# Walking through a minibinder interface with an Actinomycetota protein

The target is an unannotated protein from Actinomycetota, possibly a single domain of it. All structures and binding outcomes here come from computation, and none has been measured.

Target sequence: MKKFFALTLVVLSGVVPASSAHAATSGQRNALHSAQAYIAMAGFSKAGLTKQLVYERFSKSEARWAVNHVRVSWNAEAVQSARAYLKMTSFSREGLITQLEYEGFTHSQAVYGVRKAYR

Starting binder sequence: SELKKLLTKEFKAVWTAINAISFTLHTIKNTKENKPEELPDEALEAAKQLEEYKAYLQKLAKAIFAAAQ

The 69-residue binder lays its first helix across the target. Binder residues Thr8, Phe11, Lys12 and Trp15 gather around the target's Met41 and the loop from Ala42 to Phe44. Further along, binder Thr16, Asn19, Phe23 and His26 meet the target helices bearing Tyr85, Gln99 and Tyr102. From the binder's second helix, Phe65 and Ala68 also reach target Met41.

Each mutant is built on, and compared with, the best design so far, called the incumbent. Replacements are always in the binder, and the residues they touch belong to the target.

## Phe23His

Phe23 rests against the target's Thr98, Gln99 and Tyr102. Histidine here is predicted to be neutral, and the starting design stays. His23 keeps all three neighbours and hydrogen-bonds to Gln99, while binder Ser22 gains contact with target Tyr102 and binder Trp15 loses target Ala42. The new bond may simply offset the smaller hydrophobic surface.

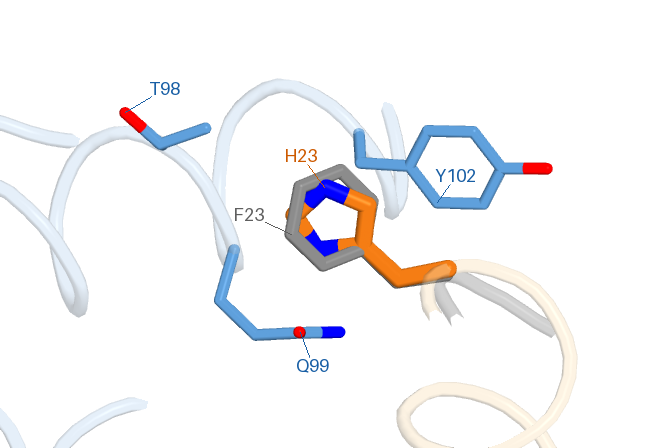
Phe23His beside target Thr98, Gln99 and Tyr102, with the old side chain in gray, the new one in orange and target residues in blue. In every panel, a dashed line is a polar contact in that particular model; the text goes by what most predictions agree on, which may be fewer bonds.

## Ala20Thr

Ala20 only grazes the target's Tyr85, Met88 and Gln99. Predicted affinity holds about level with threonine, which is not kept. Thr20 remains just as peripheral, although binder Asn19 now touches target Tyr85. A modestly larger side chain apparently finds little to grip.

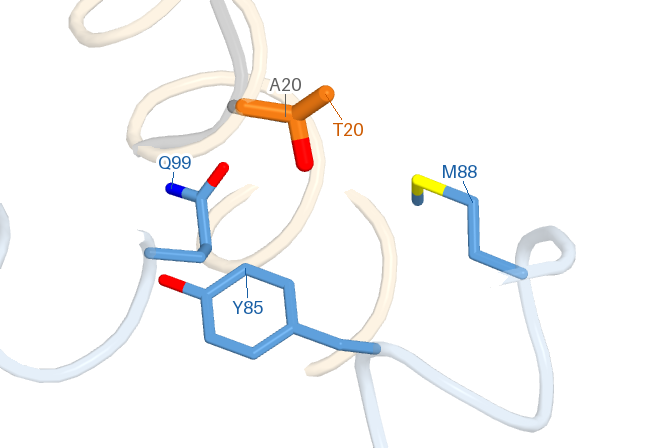
Ala20Thr near target Tyr85, Met88 and Gln99.

## Phe11Tyr

Phe11 sits among the target's Tyr38, Met41, Ala42 and Phe44. With tyrosine, predicted affinity rises, and this mutant becomes the incumbent. The ring keeps the same partners, so the contacts do not explain the gain. Tyrosine preserves aromatic packing, and its hydroxyl may suit a partly exposed edge, but no new hydrogen bond appears.

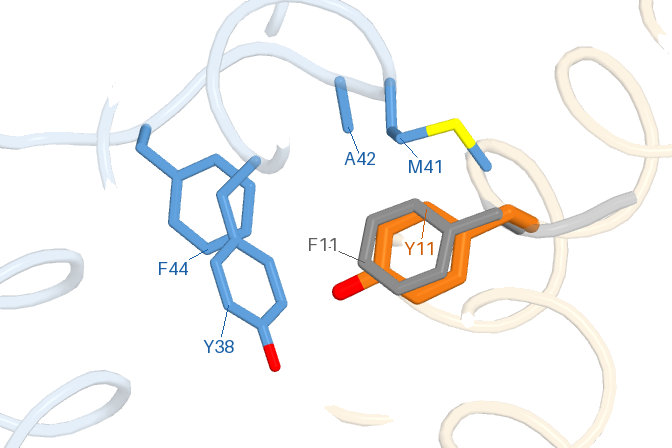
Phe11Tyr among target Tyr38, Met41, Ala42 and Phe44.

## Lys12Ser

Lys12 lies against the target's Ala42 and Ala84. Shortening it to serine leaves predicted affinity essentially unchanged, and lysine stays. Ser12 reaches only Ala42, suggesting that neither the Ala84 contact nor the positive charge contributes much.

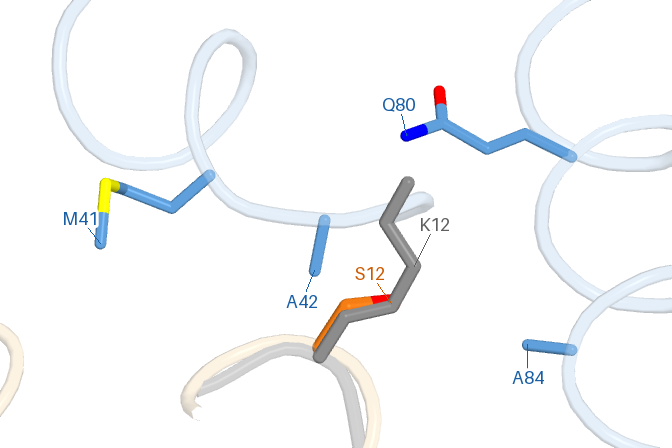
Lys12Ser with target Met41, Ala42, Gln80 and Ala84.

## Tyr11Leu, Thr16Asp and Ala20Leu

Tyr11 occupies the patch around target Tyr38 and Phe44, Thr16 touches Ala84, Tyr85 and Met88, and Ala20 skirts Tyr85, Met88 and Gln99. The predicted effect is strongly negative, and the mutant is discarded. The binder cannot be placed reliably. Losing an aromatic ring or pressing a carboxylate against a largely nonpolar surface could be responsible, as could crowding at position 20.

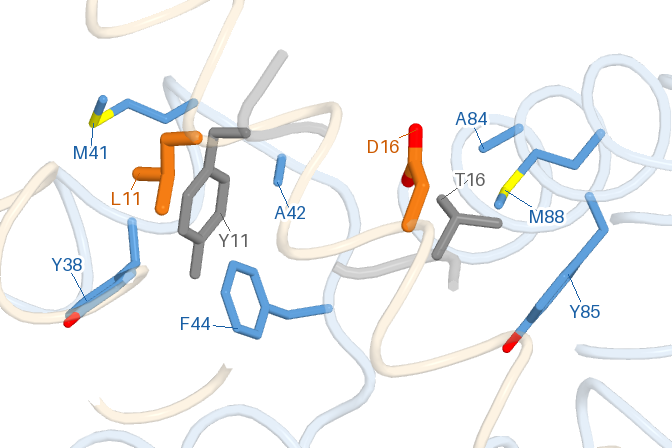
Tyr11Leu and Thr16Asp with target Tyr38, Met41, Phe44, Tyr85 and Met88.

## Leu7Ala, Lys12Arg and Asn19Ser

Leu7 brushes target Met41, and Lys12 contacts Ala42 and Ala84. Asn19 lies against Glu103 and makes a backbone hydrogen bond with Gln99. The modelled interface deteriorates sharply, so the incumbent stands. Ala7 and Ser19 retain their partners, but Arg12 makes only glancing contacts. Binder His-free position 15, still tryptophan, loses its bond to the backbone of target Gly43, and binder Lys9 approaches the like-charged target Lys87. Both changes could hurt, though neither can be traced to one replacement.

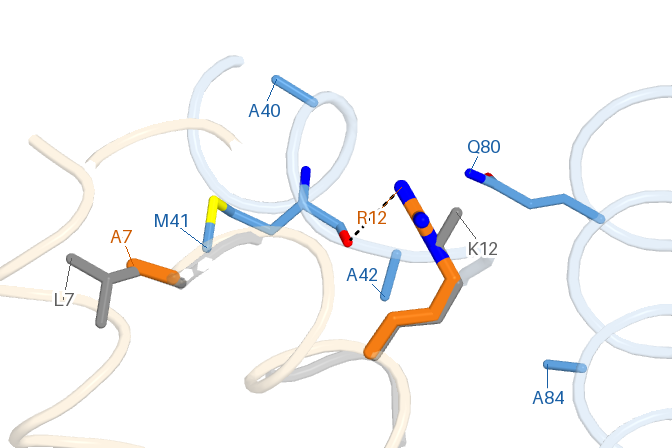
Lys12Arg and Leu7Ala near target Ala40, Met41, Ala42, Gln80 and Ala84.

## Phe23His with Tyr11 in place

Phe23 still contacts the target's Thr98, Gln99 and Tyr102. Histidine is again predicted to be neutral and is not adopted. The hydrogen bond to Gln99 returns, as does the contact between binder Ser22 and target Tyr102. An extra hydrogen bond need not be a net gain, since polar groups give up water to form it.

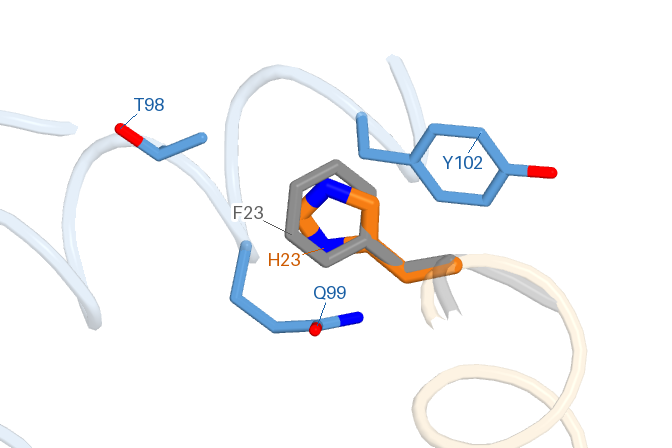
Phe23His against target Thr98, Gln99 and Tyr102.

## Trp15His, Ala17Glu and Phe23His

Trp15 covers target Ala42 and Phe44 and hydrogen-bonds to the Gly43 backbone. Ala17 grazes Met88, and Phe23 meets Thr98, Gln99 and Tyr102. This combination is predicted to be beneficial, and all three replacements enter the incumbent.

His15 preserves tryptophan's contacts, plausibly because it also offers a ring NH. Glu17 stays marginal, His23 bonds to Gln99, and binder Ser22 touches target Tyr102. Since Phe23His alone makes little difference, the gain probably involves one or both of the others, but the contacts do not reveal how.

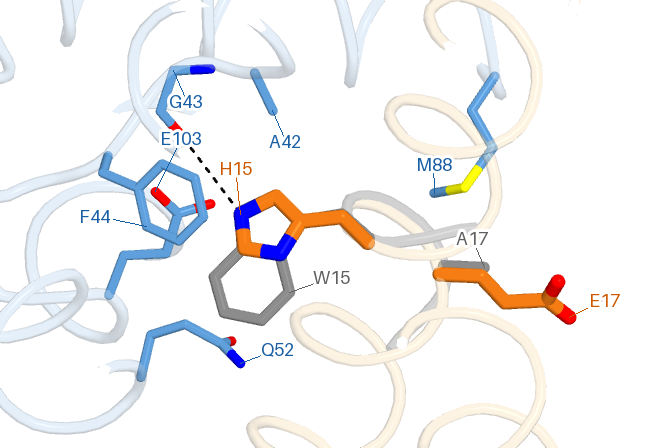
Trp15His and Ala17Glu with target Ala42, Gly43, Phe44 and Met88.

## Leu6Lys, Thr27Ile and Ala66Glu

None of these three binder positions touches the target consistently. Predicted affinity scarcely moves, and the mutant is set aside. The new side chains also stay off the interface, which probably explains the tolerance. A salt bridge forms between binder Lys62 and target Glu56, without evident benefit.

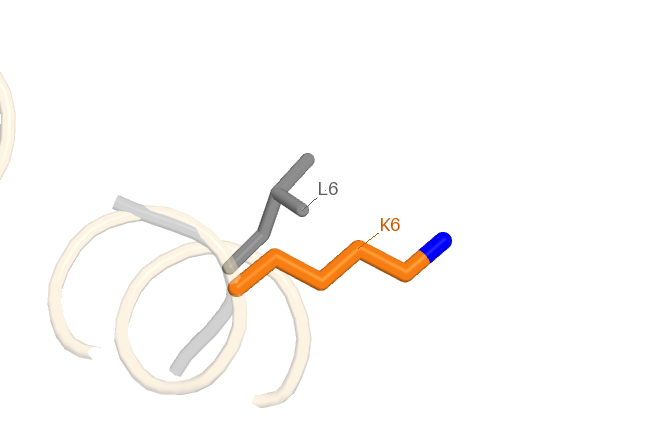
Leu6Lys, with no target residue close enough to be drawn.

## Thr16Trp

Thr16 nestles against the target's Ala84, Tyr85 and Met88. Predicted affinity falls with tryptophan, so threonine remains. Trp16 loses Met88 but adds Ala42, Gly43, Gln80 and a hydrogen bond to Ser81, while binder Lys12 gains target Met41. More contacts need not mean a better fit: the bulky indole may be awkward in a space that suits a compact side chain.

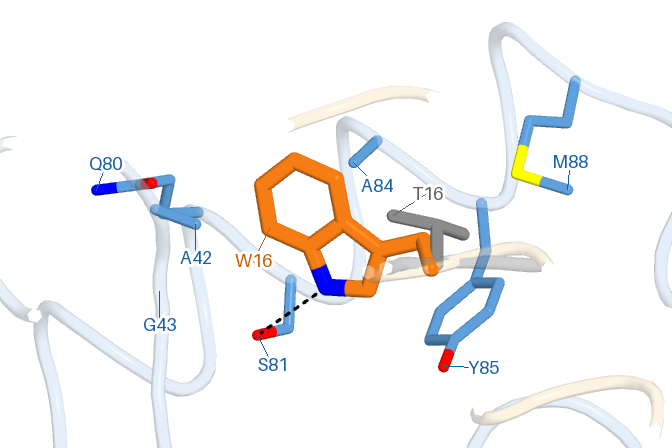
Thr16Trp among target Ala42, Gly43, Gln80, Ser81, Ala84, Tyr85 and Met88.

## His23Gln, Phe65Leu and Ala68Met

His23 bonds to target Gln99 and touches Thr98 and Tyr102. Phe65 covers Ala37, Tyr38 and Met41, and Ala68 adjoins Met41. The replacements are predicted to be highly deleterious and are dropped. No dependable binding mode emerges. Removing rings at two separate patches may weaken both, and methionine might crowd target Met41.

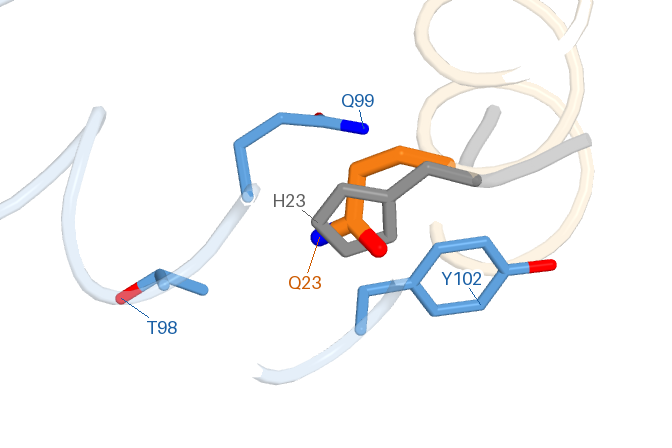
His23Gln beside target Thr98, Gln99 and Tyr102.

## Thr16Lys, Glu17Asn and Phe65Asn

Thr16 contacts target Ala84, Tyr85 and Met88, Glu17 skims Met88, and Phe65 lies over Ala37, Tyr38 and Met41. Predicted affinity falls steeply, and the incumbent is retained. The binder's placement becomes uncertain, so any explanation is tentative. Lys16 and Asn65 would both bring strongly polar groups to largely hydrophobic surfaces.

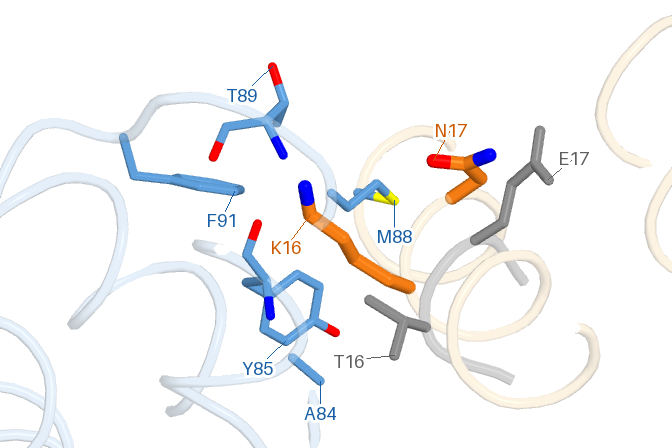
Thr16Lys and Glu17Asn near target Ala84, Tyr85 and Met88, with the mutant laid onto the earlier design's pose.

## His15Asn, Thr16Trp and His23Leu

His15 bonds to the target's Gly43 backbone, Thr16 sits by Tyr85 and Met88, and His23 bonds to Gln99. The predicted effect is severely negative, and nothing is carried forward. There is no trustworthy arrangement to inspect. Trp16 is already unfavorable alone, and losing both histidine rings may compound the problem.

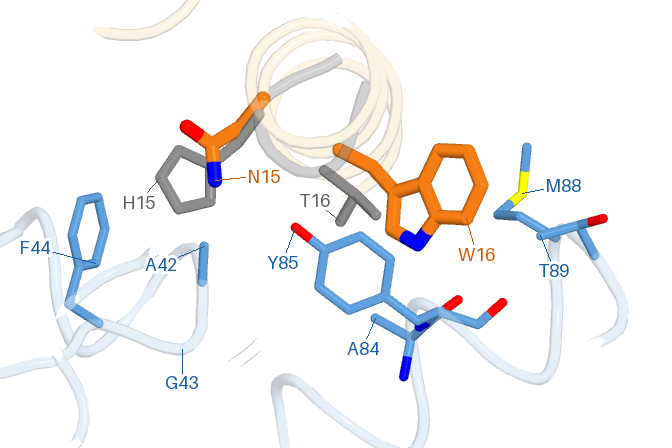
Thr16Trp and His15Asn with target Ala42, Gly43, Phe44, Tyr85 and Met88.

## Tyr11Phe, Lys12Leu and Ser22Ala

Tyr11 contacts target Tyr38, Met41, Ala42 and Phe44, while Lys12 touches Ala42 and Ala84. Ser22 lies against Tyr102, with a backbone hydrogen bond between them. The modelled interface deteriorates badly, and the mutant is rejected. The binder adopts a different pose, with Phe11 on Tyr85 and Met88, Leu12 on Glu103, and Ala22 just reaching Met41. Phe11 supports the original pose in the starting design, so the reversal alone seems an unlikely cause. A more hydrophobic helix face may encourage the alternative.

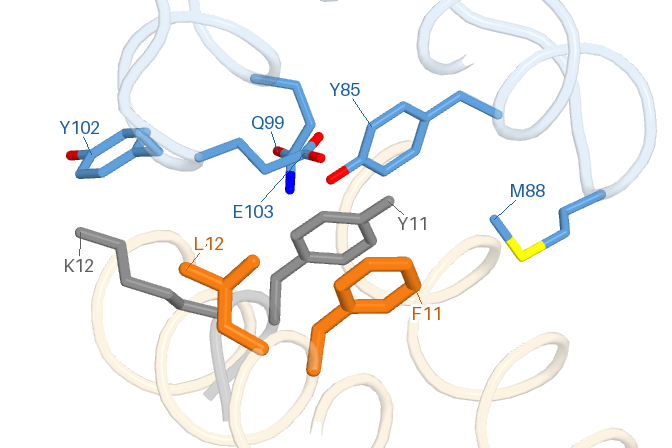
Tyr11Phe and Lys12Leu near target Tyr85, Met88 and Glu103, with the old binder laid onto the new pose.

## Lys62Ile

Lys62, on the second helix, makes only slight contact with target Glu56. Isoleucine is predicted to be neutral, and lysine is kept. Ile62 leans on Tyr55 instead, apparently trading one minor peripheral interaction for another.

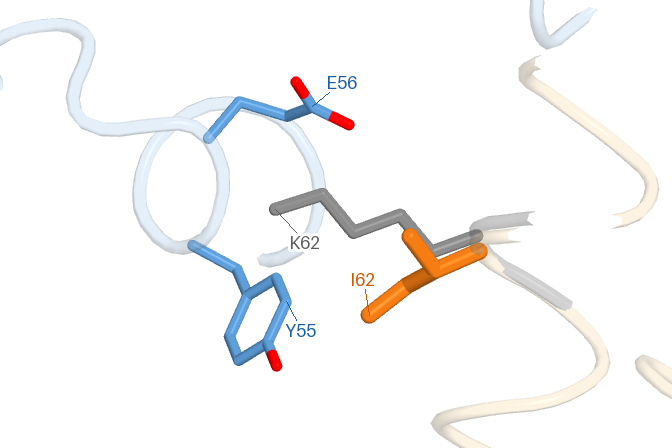
Lys62Ile near target Tyr55 and Glu56.

## Asn19Leu, Phe65Met and Gln69Phe

In the incumbent, Asn19 hydrogen-bonds to target Glu103 and has a backbone bond with Gln99. Phe65 covers Ala37, Tyr38 and Met41, and the terminal Gln69 brushes Ala37 and Met41. A large fall in predicted affinity rules this mutant out.

The binder shifts: Leu19 moves to Tyr85, Met65 keeps the old partners, and Phe69 meets Ala37. Binder His23 and His26 gain contacts, but Tyr11 and Lys12 lose target Ala42, and His15 loses its bond to target Gly43. Leucine cannot reproduce asparagine's side-chain hydrogen bonding, which may help position the helix, though the other replacements could contribute.

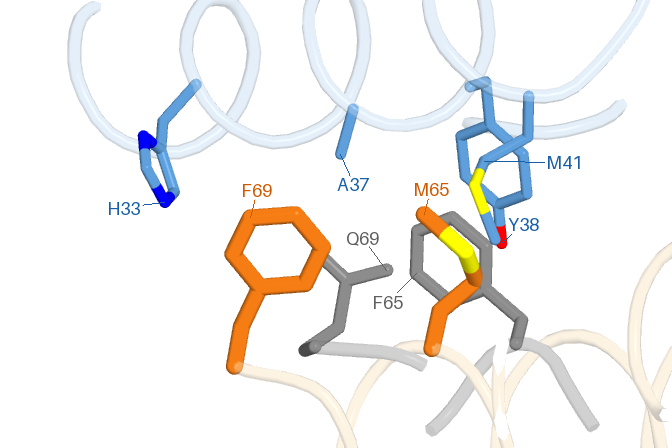
Phe65Met and Gln69Phe with target His33, Ala37, Tyr38 and Met41.

## Tyr11Leu, Asn19Asp and His23Ala

Tyr11 sits by target Tyr38 and Phe44, Asn19 bonds to Gln99 and Glu103, and His23 touches Thr98, Gln99 and Tyr102. The predicted effect is heavily negative, leaving the incumbent in place. No convincing complex results. Two rings disappear, and Asp19 would bring a negative charge beside target Glu103, so several causes are plausible.

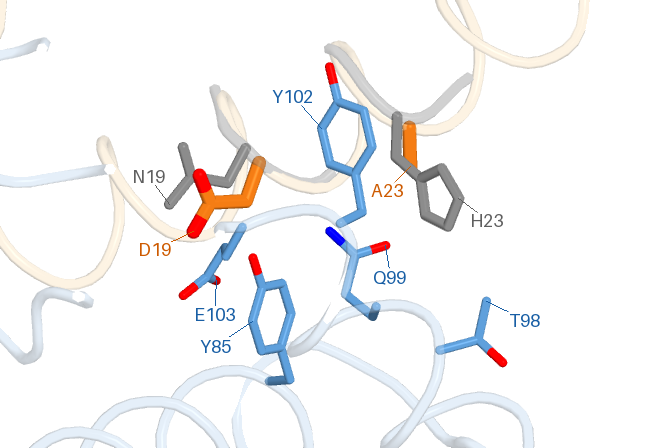
Asn19Asp and His23Ala near target Gln99, Tyr102 and Glu103, with the mutant laid onto the earlier design's pose.

## Lys12Gln, Glu17Met and Phe65Leu

Lys12 touches target Ala42 and Ala84, Glu17 grazes Met88, and Phe65 spans Ala37, Tyr38 and Met41. The modelled interface deteriorates, and these replacements are not kept. Gln12 adds hydrogen bonds to Gln80 and the Gly43 backbone, Met17 stays peripheral, and Leu65 loses Ala37. Reduced packing at position 65, or the loss of Glu17, may outweigh the new bonds.

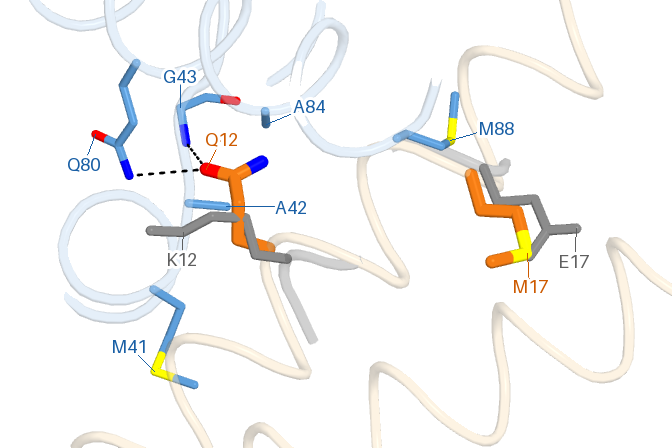
Lys12Gln and Glu17Met with target Ala42, Gly43, Gln80, Ala84 and Met88.

## Ser22Asp, His23Phe and Phe65Lys

Ser22 engages target Tyr102, His23 bonds to Gln99, and Phe65 rests on Ala37, Tyr38 and Met41. Together the replacements are predicted to be deleterious, so the incumbent holds. Asp22 nearly loses Tyr102, Phe23 gives up the Gln99 bond, and Lys65 loses Ala37 while forming a salt bridge with Glu56. Phenylalanine and histidine perform similarly at position 23 in earlier mutants, making the other two replacements likelier causes.

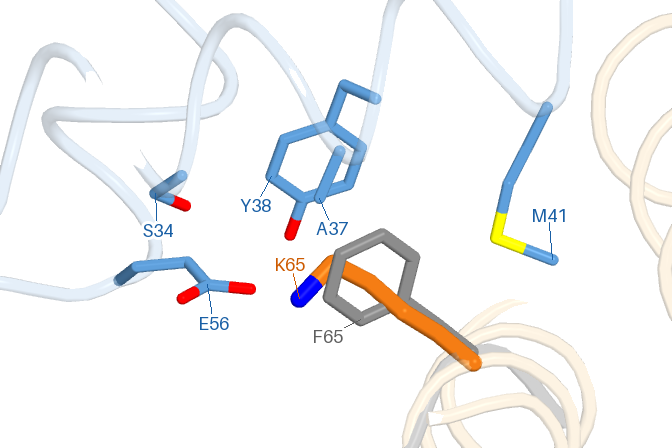
Phe65Lys with target Ala37, Tyr38, Met41 and Glu56.

## The final design

The best design carries Phe11Tyr, Trp15His, Ala17Glu and Phe23His. Its predicted affinity is far above that of the starting design, and its interface is modelled with confidence.

Final binder sequence: SELKKLLTKEYKAVHTEINAISHTLHTIKNTKENKPEELPDEALEAAKQLEEYKAYLQKLAKAIFAAAQ

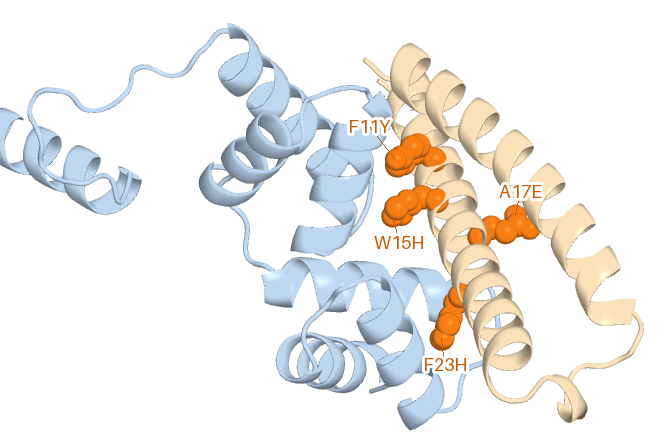
The final complex, with the target in pale blue, the binder in pale orange and side chains that differ from the start as orange spheres.

## What this target wants from a binder

The predictions favor aromatic cover around target Tyr38 and Met41, supplied by binder positions 11 and 65. Tyr11 is the only replacement that helps on its own. Every mutant lacking Phe65 fares worse, although each carries other changes too.

Along the first helix, they favor a hydrogen-bonding ring at position 15 for the target's Gly43 backbone and a compact residue such as threonine at 16. Asn19 supplies a neutral polar partner for target Glu103. Around target Gln99 and Tyr102, Ser22 and His26 accompany a ring at 23, where histidine and phenylalanine both serve. Binder positions 6, 12, 20, 27, 62 and 66 accept at least one alternative with little predicted change.

The predictions argue against tryptophan at 16 and, less directly, against removing interface rings or placing charges at 16, 19 and 65. Added hydrogen bonds and salt bridges do not reliably raise predicted affinity, so preserving the existing fit comes first.